The target is an SMI1/KNR4 family protein from Bacteroidaceae.

Target sequence: MNKINSDIAYLIELLRNKGIIFTKGLSDKEILDIEETFRFTFPPDLKLFLQIALPISNGFVDWYSTKDVKSRLDWVFEGIAFDIRNNAFWHADWGEKPDSLAEQIHIAELFYNNCPKLIPIYSHRFLPASPCEMGNPVLSIYQTDIIYYGNDLLTYLCNEFGIRNYKSSFQREEPKHIEFWSDFL

Starting minibinder sequence: MRRILREFRRQFIGLPDEFFEKFREYVLSGGDADARALVEALVAKFPEKREEAYALLEEYEEERR

Modelled complex:
Amino acid sequence: MNKINSDIAYLIELLRNKGIIFTKGLSDKEILDIEETFRFTFPPDLKLFLQIALPISNGFVDWYSTKDVKSRLDWVFEGIAFDIRNNAFWHADWGEKPDSLAEQIHIAELFYNNCPKLIPIYSHRFLPASPCEMGNPVLSIYQTDIIYYGNDLLTYLCNEFGIRNYKSSFQREEPKHIEFWSDFL
Amino acid sequence: MRRILREFRRQFIGLPDEFFEKFREYVLSGGDADARALVEALVAKFPEKREEAYALLEEYEEERR
Repeated sequence: MNKINSDIAYLIELLRNKGIIFTKGLSDKEILDIEETFRFTFPPDLKLFLQIALPISNGFVDWYSTKDVKSRLDWVFEGIAFDIRNNAFWHADWGEKPDSLAEQIHIAELFYNNCPKLIPIYSHRFLPASPCEMGNPVLSIYQTDIIYYGNDLLTYLCNEFGIRNYKSSFQREEPKHIEFWSDFL
Repeated sequence: MRRILREFRRQFIGLPDEFFEKFREYVLSGGDADARALVEALVAKFPEKREEAYALLEEYEEERR
């Protein structure tokens, strides 16, 4: 018996009670097609969540829409680029800031493409794809103002949707360190 | 200013995103009257957040001095 499966299935029932609408979960083939199209691997907890039942209420990712997923994925770097242009943002690990804005954006994009990918969940909340493990923290992203919305997926869903009496041994007391993204936190 | 925006999001997880989006717009534009009106609207809808909301408004007004 898989404890994480039953814990997630129970959380989904609590989310239904909060009015979230779910439909049939994603098949193995659908997961693989998404992963190939967008070039990431779902961490086990997010994969299980989406495969048990797929949330379709307003704000949740439409995983059947390439346009919706791409738009949400693009939010992250578009926000960084916005702050480079408008707020003089420059990350310490990017080396010396060049004079040209076009070169600044190019360098930032090269580093961004090599850091852990952020997988959209709901609205502007994201789960890091790396490490590919359960328990990665969920991040709320507005440009370079990035904060924890939950130490893990389960805690995040409780925080976001007001679930107060849920407990699972898979909830973390401290967020994991995520390469690059933890520097913003 | 970024610290105040971070604190807003931290204090009000689960509120509709539009409250943060409007608060951010007002903070970045420097519209003091709009920030107070927004906080008052937030408190009217979520009275259990009264202390946190007014503390945040006071901090915003202090940083603008």

All structures and binding changes come from computational prediction of each variant's interface, not from measurement.

The binder substitution L15V is predicted to strengthen binding greatly. Neither side chain at this loop position touches the target steadily, so the effect is probably indirect. Binder Met1 gains contact with target Tyr142 and Asp145, and binder Arg10 replaces Arg6 against target Ile147, while binder Arg24 loses its hydrogen bond to target Gln143. This variant becomes the reference, on which further substitutions are made and judged.

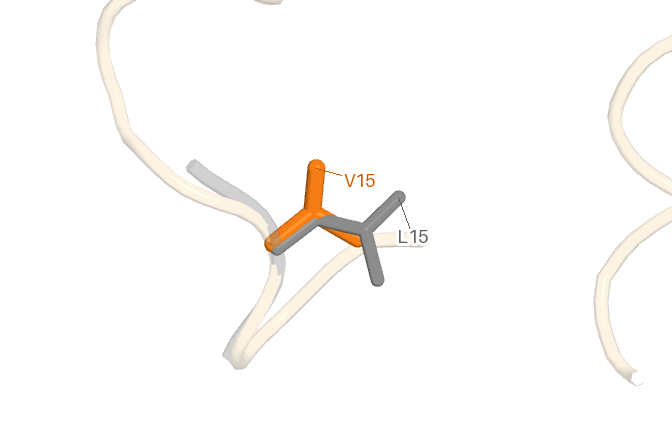
L15V is shown with the old side chain gray and the new one orange; target residues, blue in close-ups, are too distant to appear. Dashes in these pictures mark polar contacts in a single prediction; the text follows the consensus of the predictions, so the two can differ.

R9Q, I13A and D17F together are strongly disfavored by the calculation, which finds no reliable binding mode. In the reference, binder Arg9 hydrogen-bonds to target Ser140 and pairs with Asp145, while binder Ile13 rests on target Tyr149. Binder Asp17 hydrogen-bonds to target Ser123 and pairs with Arg125. Removing both charges and shrinking a hydrophobic side chain plausibly loosens several anchors at once.

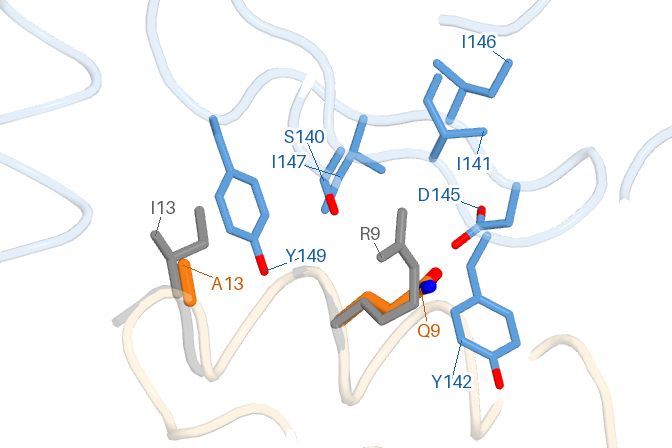
R9Q and I13A are overlaid on the reference pose near target Ser140, Tyr142, Asp145, Ile147 and Tyr149.

Combining R6N, R10M and G14K is expected to reduce affinity sharply, and the binder's placement becomes uncertain. Both helix 1 arginines contact target Asp145 in the reference, Arg10 through a salt bridge that a neutral residue cannot form. Lysine also adds bulk where the binder loop grazes target Asn159 and Glu160.

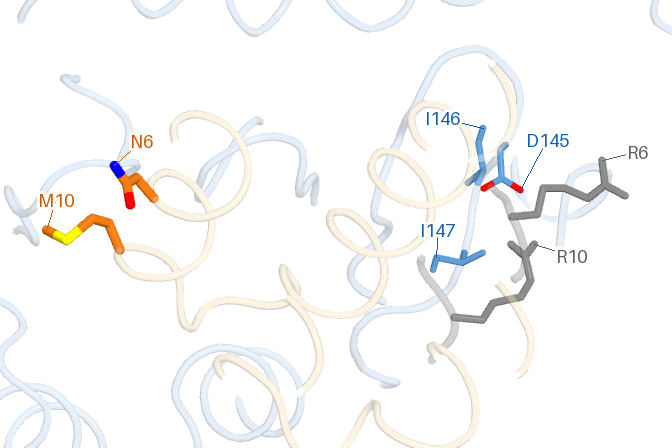
R10M and R6N are overlaid on the reference pose beside target Asp145, Ile146 and Ile147.

The variant carrying R6M, F20H and R24Q is predicted to be highly damaging. In the reference, binder Arg6 lies against target Asp145, and Phe20 and Arg24 of binder helix 2 lie against target Tyr142. No dependable pose emerges, perhaps because charge is lost near the aspartate and smaller polar side chains cover the tyrosine poorly.

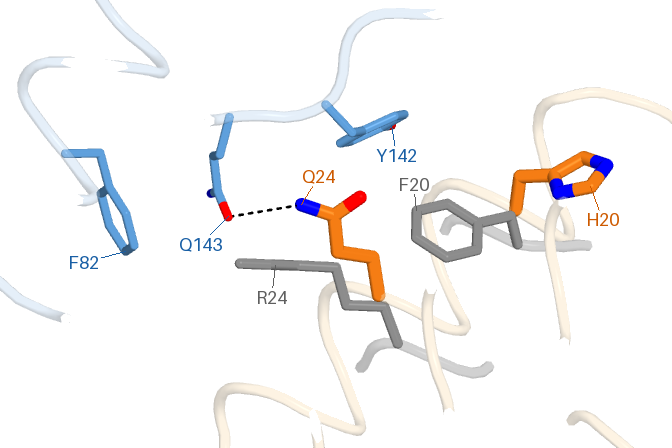
R24Q and F20H appear with target Phe82, Tyr142 and Gln143.

R10K, F20M and E21D are predicted to diminish binding severely, leaving the pose unresolved. The reference uses binder Arg10 to engage target Asp145 and Ile147, while binder Phe20 and Glu21 meet target Tyr142, the glutamate through a hydrogen bond. Every charge is preserved, which suggests that side-chain reach and shape also matter.

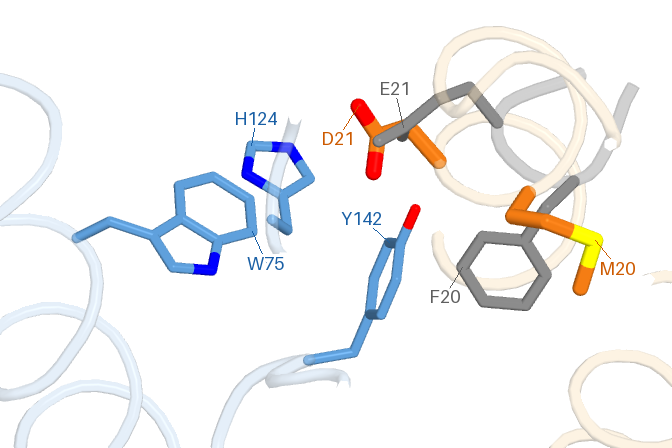
E21D and F20M appear with target Trp75, His124 and Tyr142.

The calculation favors the combination of R10I, Q11R and F20Y. Binder Ile10 gives up the salt bridge to target Asp145 but remains against Ile147, a suitable nonpolar partner. Binder Tyr20 keeps the aromatic contact with target Tyr142, and position 11 stays off the interface. Binder Arg6 now reaches target Ile147 and the Ile146 backbone, binder Arg24 trades target Tyr142 for Gln143, and binder Met1 disengages. No single substitution can be credited, and all three pass into the reference.

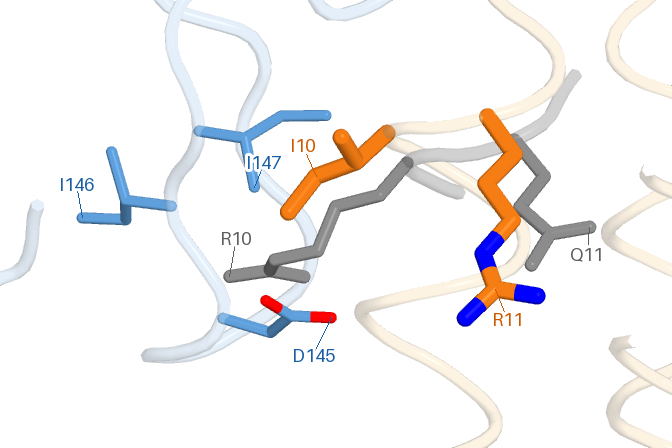
R10I and Q11R are shown with target Asp145, Ile146 and Ile147.

Adding E25A, L28E and D34E is expected to enhance affinity. These positions in binder helices 2 and 3 have no stable target contact before or after. A close approach between the like charges of binder Asp17 and target Glu160 disappears, which may help, but the contacts otherwise leave the gain unexplained. This variant is the new reference.

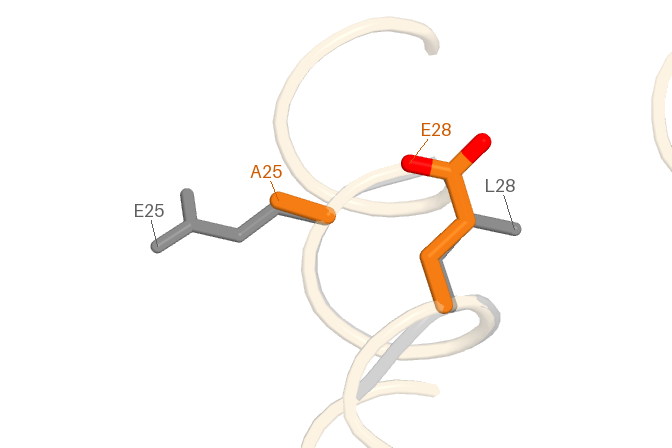
E25A and L28E are shown with no target residue in range.

F12K, D17E and R24V are predicted to weaken binding greatly, with no trustworthy pose. Binder Phe12 only brushes target Tyr149 in the reference, whereas binder Asp17 bonds to target Ser123, Tyr142 and Arg125. The longer glutamate may fit that polar cluster poorly, and valine cannot supply the hydrogen bond from binder Arg24 to target Gln143.

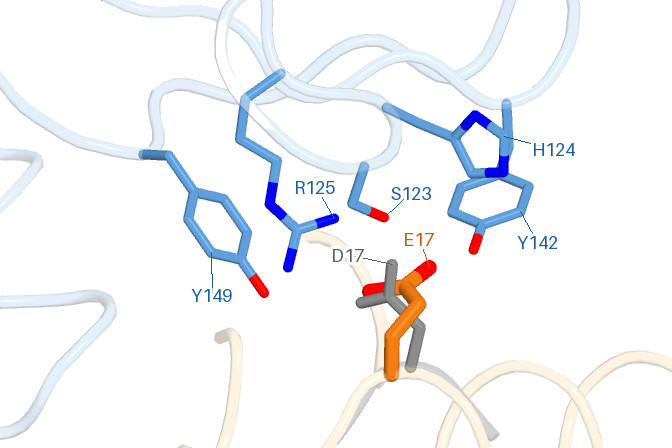
D17E is overlaid on the reference pose among target Ser123, His124, Arg125, Tyr142 and Tyr149.

The calculation strongly disfavors R9Q with I13T and G14L, and cannot place the binder reliably. Glutamine lacks the charge that pairs binder Arg9 with target Asp145. In the binder loop, threonine offers less nonpolar surface to target Tyr149 and Asn159, and leucine may restrict a turn that glycine allows.

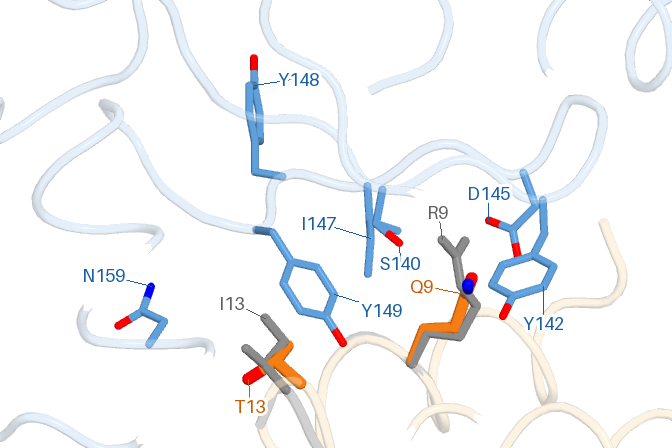
R9Q and I13T are overlaid on the reference pose near target Ser140, Asp145, Tyr149 and Asn159.

Together, R9T, F12H and D17L are expected to reduce affinity substantially. Histidine alters a marginal contact with target Tyr149, while threonine and leucine remove the salt-bridge partners of target Asp145 and Arg125. Those lost pairs are the likelier reason that no well-defined complex is found.

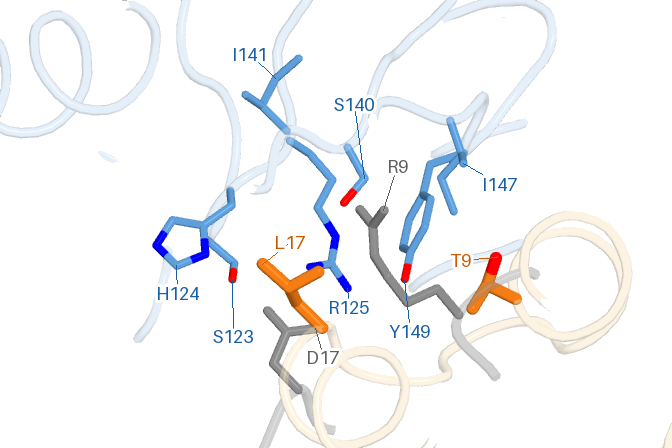
R9T and D17L appear with target Ser123, Arg125, Ser140 and Ile147.

E7A is predicted to be tolerated, with binding essentially unchanged. Neither residue at this helix 1 position holds a target contact. Binder Ile13 loses touch with target Asn159, and binder Asp17 loses its hydrogen bond to target Tyr142, suggesting that these interactions are secondary. The reference retains Glu7.

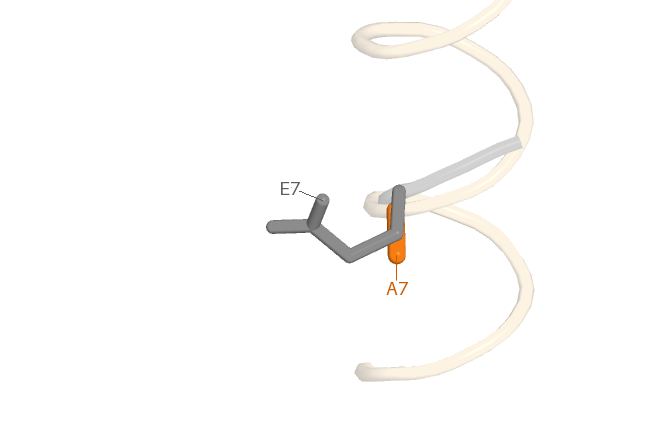
E7A is shown with no target residue near enough to draw.

R2P, L5A and R6H, all in helix 1, are predicted to be very damaging. The faint contacts of binder Arg2 and Leu5 with target Asn87 and Asp145 vanish. The binder adopts another pose, in which its His6 hydrogen-bonds to target Ser140 and lies across the nearby strands. This apparently fails to make up for the original arrangement, where binder Arg6 bonds to target Asp145 and the Ile146 backbone.

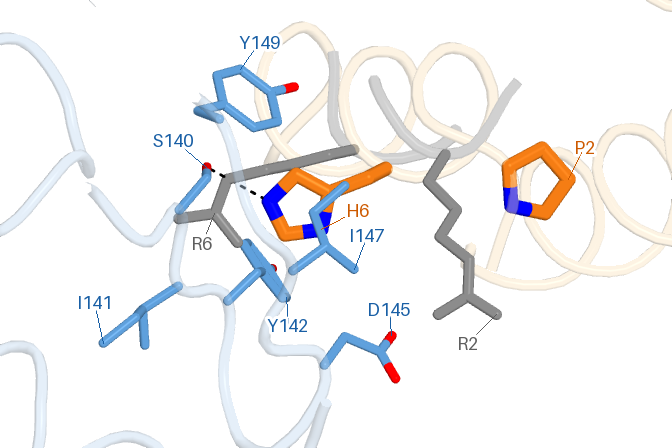
R6H and R2P are shown near target Ser140, Asp145, Ile147 and Tyr149, with the reference binder overlaid on the new pose.

The conservative set R9K, I10L and D17E is predicted to diminish binding sharply, and its pose is indeterminate. Lysine keeps the charge of binder Arg9 but lacks the branched guanidinium group suited to bonding with target Ser140 and Asp145 at once. Leucine changes the shape presented to target Ile147, and glutamate lengthens the partner of target Arg125. Correct charge again appears insufficient.

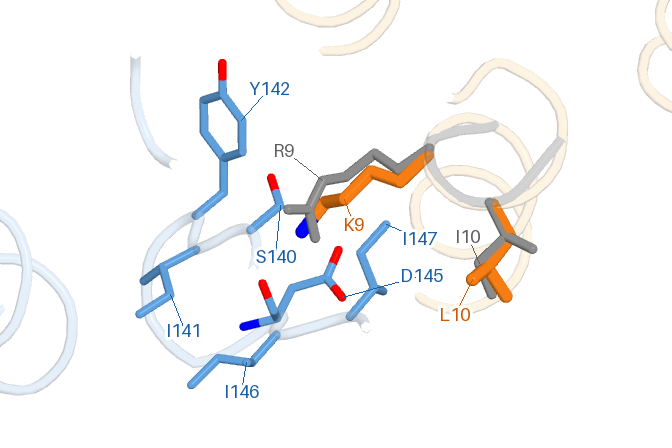
R9K and I10L are overlaid on the reference pose beside target Ser140, Tyr142, Asp145 and Ile147.

A variant with R6Q, F12M and R24M is heavily disfavored by the calculation. The binder docks differently, with its Gln6 hydrogen-bonding to target Ser140 and the Asp145 backbone, sites that binder Arg9 uses in the reference. Neither methionine engages the target steadily. Losing the position 6 salt bridge and the bond to target Gln143 may both contribute.

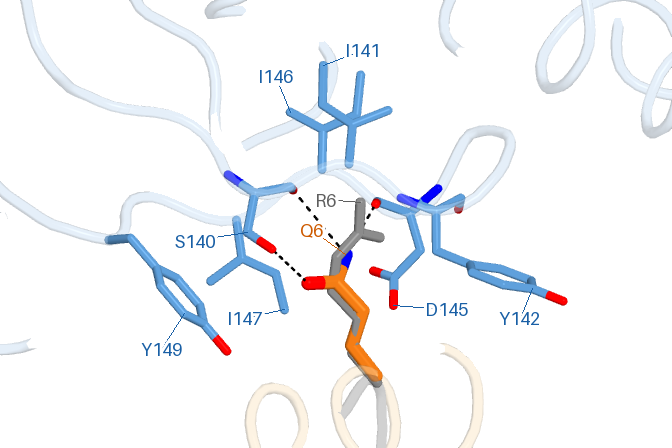
R6Q is shown near target Ser140, Tyr142, Asp145 and Ile147, with the reference binder overlaid on the new pose.

D17T alone is predicted to weaken binding greatly. Binder Asp17 forms a salt bridge with target Arg125 and hydrogen bonds with Ser123 and Tyr142, whereas neutral threonine only skims them. Binder Arg9 also loses its salt bridge to target Asp145, and some helix 1 packing is lost. The helix 2 carboxylate therefore seems to help seat both helices.

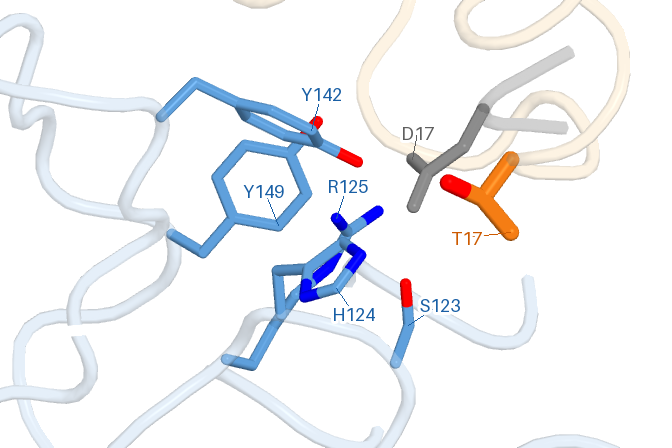
D17T appears among target Ser123, His124, Arg125, Tyr142 and Tyr149.

R24S is expected to reduce affinity, though less severely. The hydrogen bond from binder Arg24 to target Gln143 disappears, and other contacts persist. Serine is polar but probably too short to span the gap.

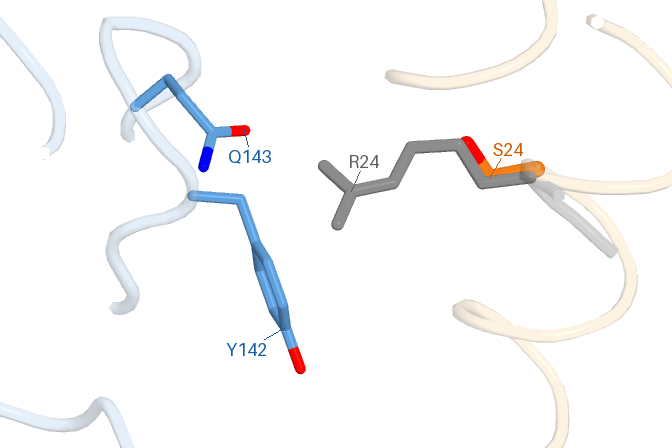
R24S appears beside target Tyr142 and Gln143.

R6L, I10V and F12I are predicted to be highly damaging and yield no credible pose. Leucine cannot reproduce the bonds from binder Arg6 to target Asp145 and the Ile146 backbone, and valine offers less surface to target Ile147. Binder Phe12 scarcely meets the target, so its replacement may act through the binder's fold, if at all.

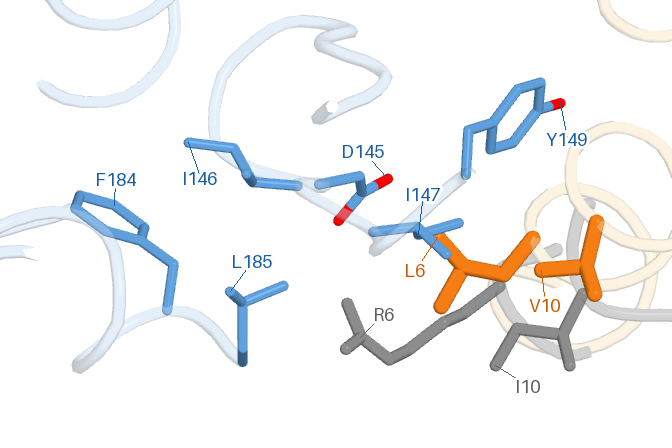
R6L and I10V appear with target Asp145, Ile146, Ile147 and Tyr149.

The best design carries R10I, Q11R, L15V, F20Y, E25A, L28E and D34E. Its interface is modelled with confidence, and it is predicted to bind far more strongly than the starting minibinder.

Final sequence: MRRILREFRIRFIGVPDEFYEKFRAYVESGGDAEARALVEALVAKFPEKREEAYALLEEYEEERR

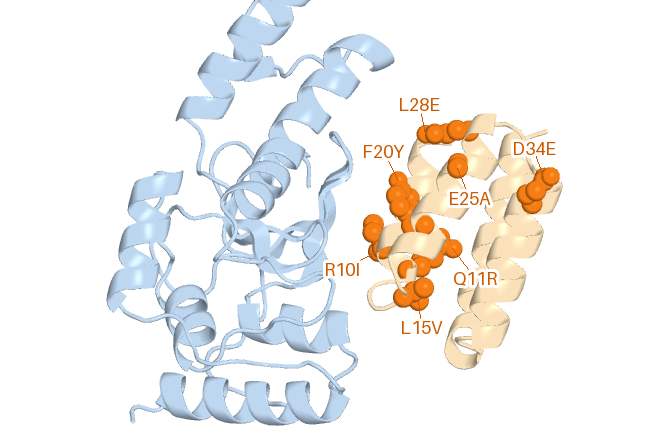
The final complex shows the target in pale blue and the binder in pale orange, with side chains that differ from the start as orange spheres.

The predictions favor a binder that matches this target in both charge and side-chain geometry. Single substitutions support an aspartate at binder position 17, facing target Ser123 and Arg125, and a long hydrogen-bond donor such as arginine at position 24, reaching target Gln143. Binder Arg6 and Arg9 appear to anchor helix 1 around target Ser140, Asp145 and Ile146, although both are substituted only in combinations.

Around these polar contacts, the favored design places binder Ile10 on target Ile147, binder Ile13 on target Tyr149, and an aromatic residue at position 20 with a glutamate at 21 against target Tyr142. Positions off the interface can also bring predicted gains, most clearly valine at binder position 15. The calculation disfavors variants that neutralize the charged anchors or exchange them for like-charged residues of different reach, and in these variants new contacts from a shifted pose do not compensate.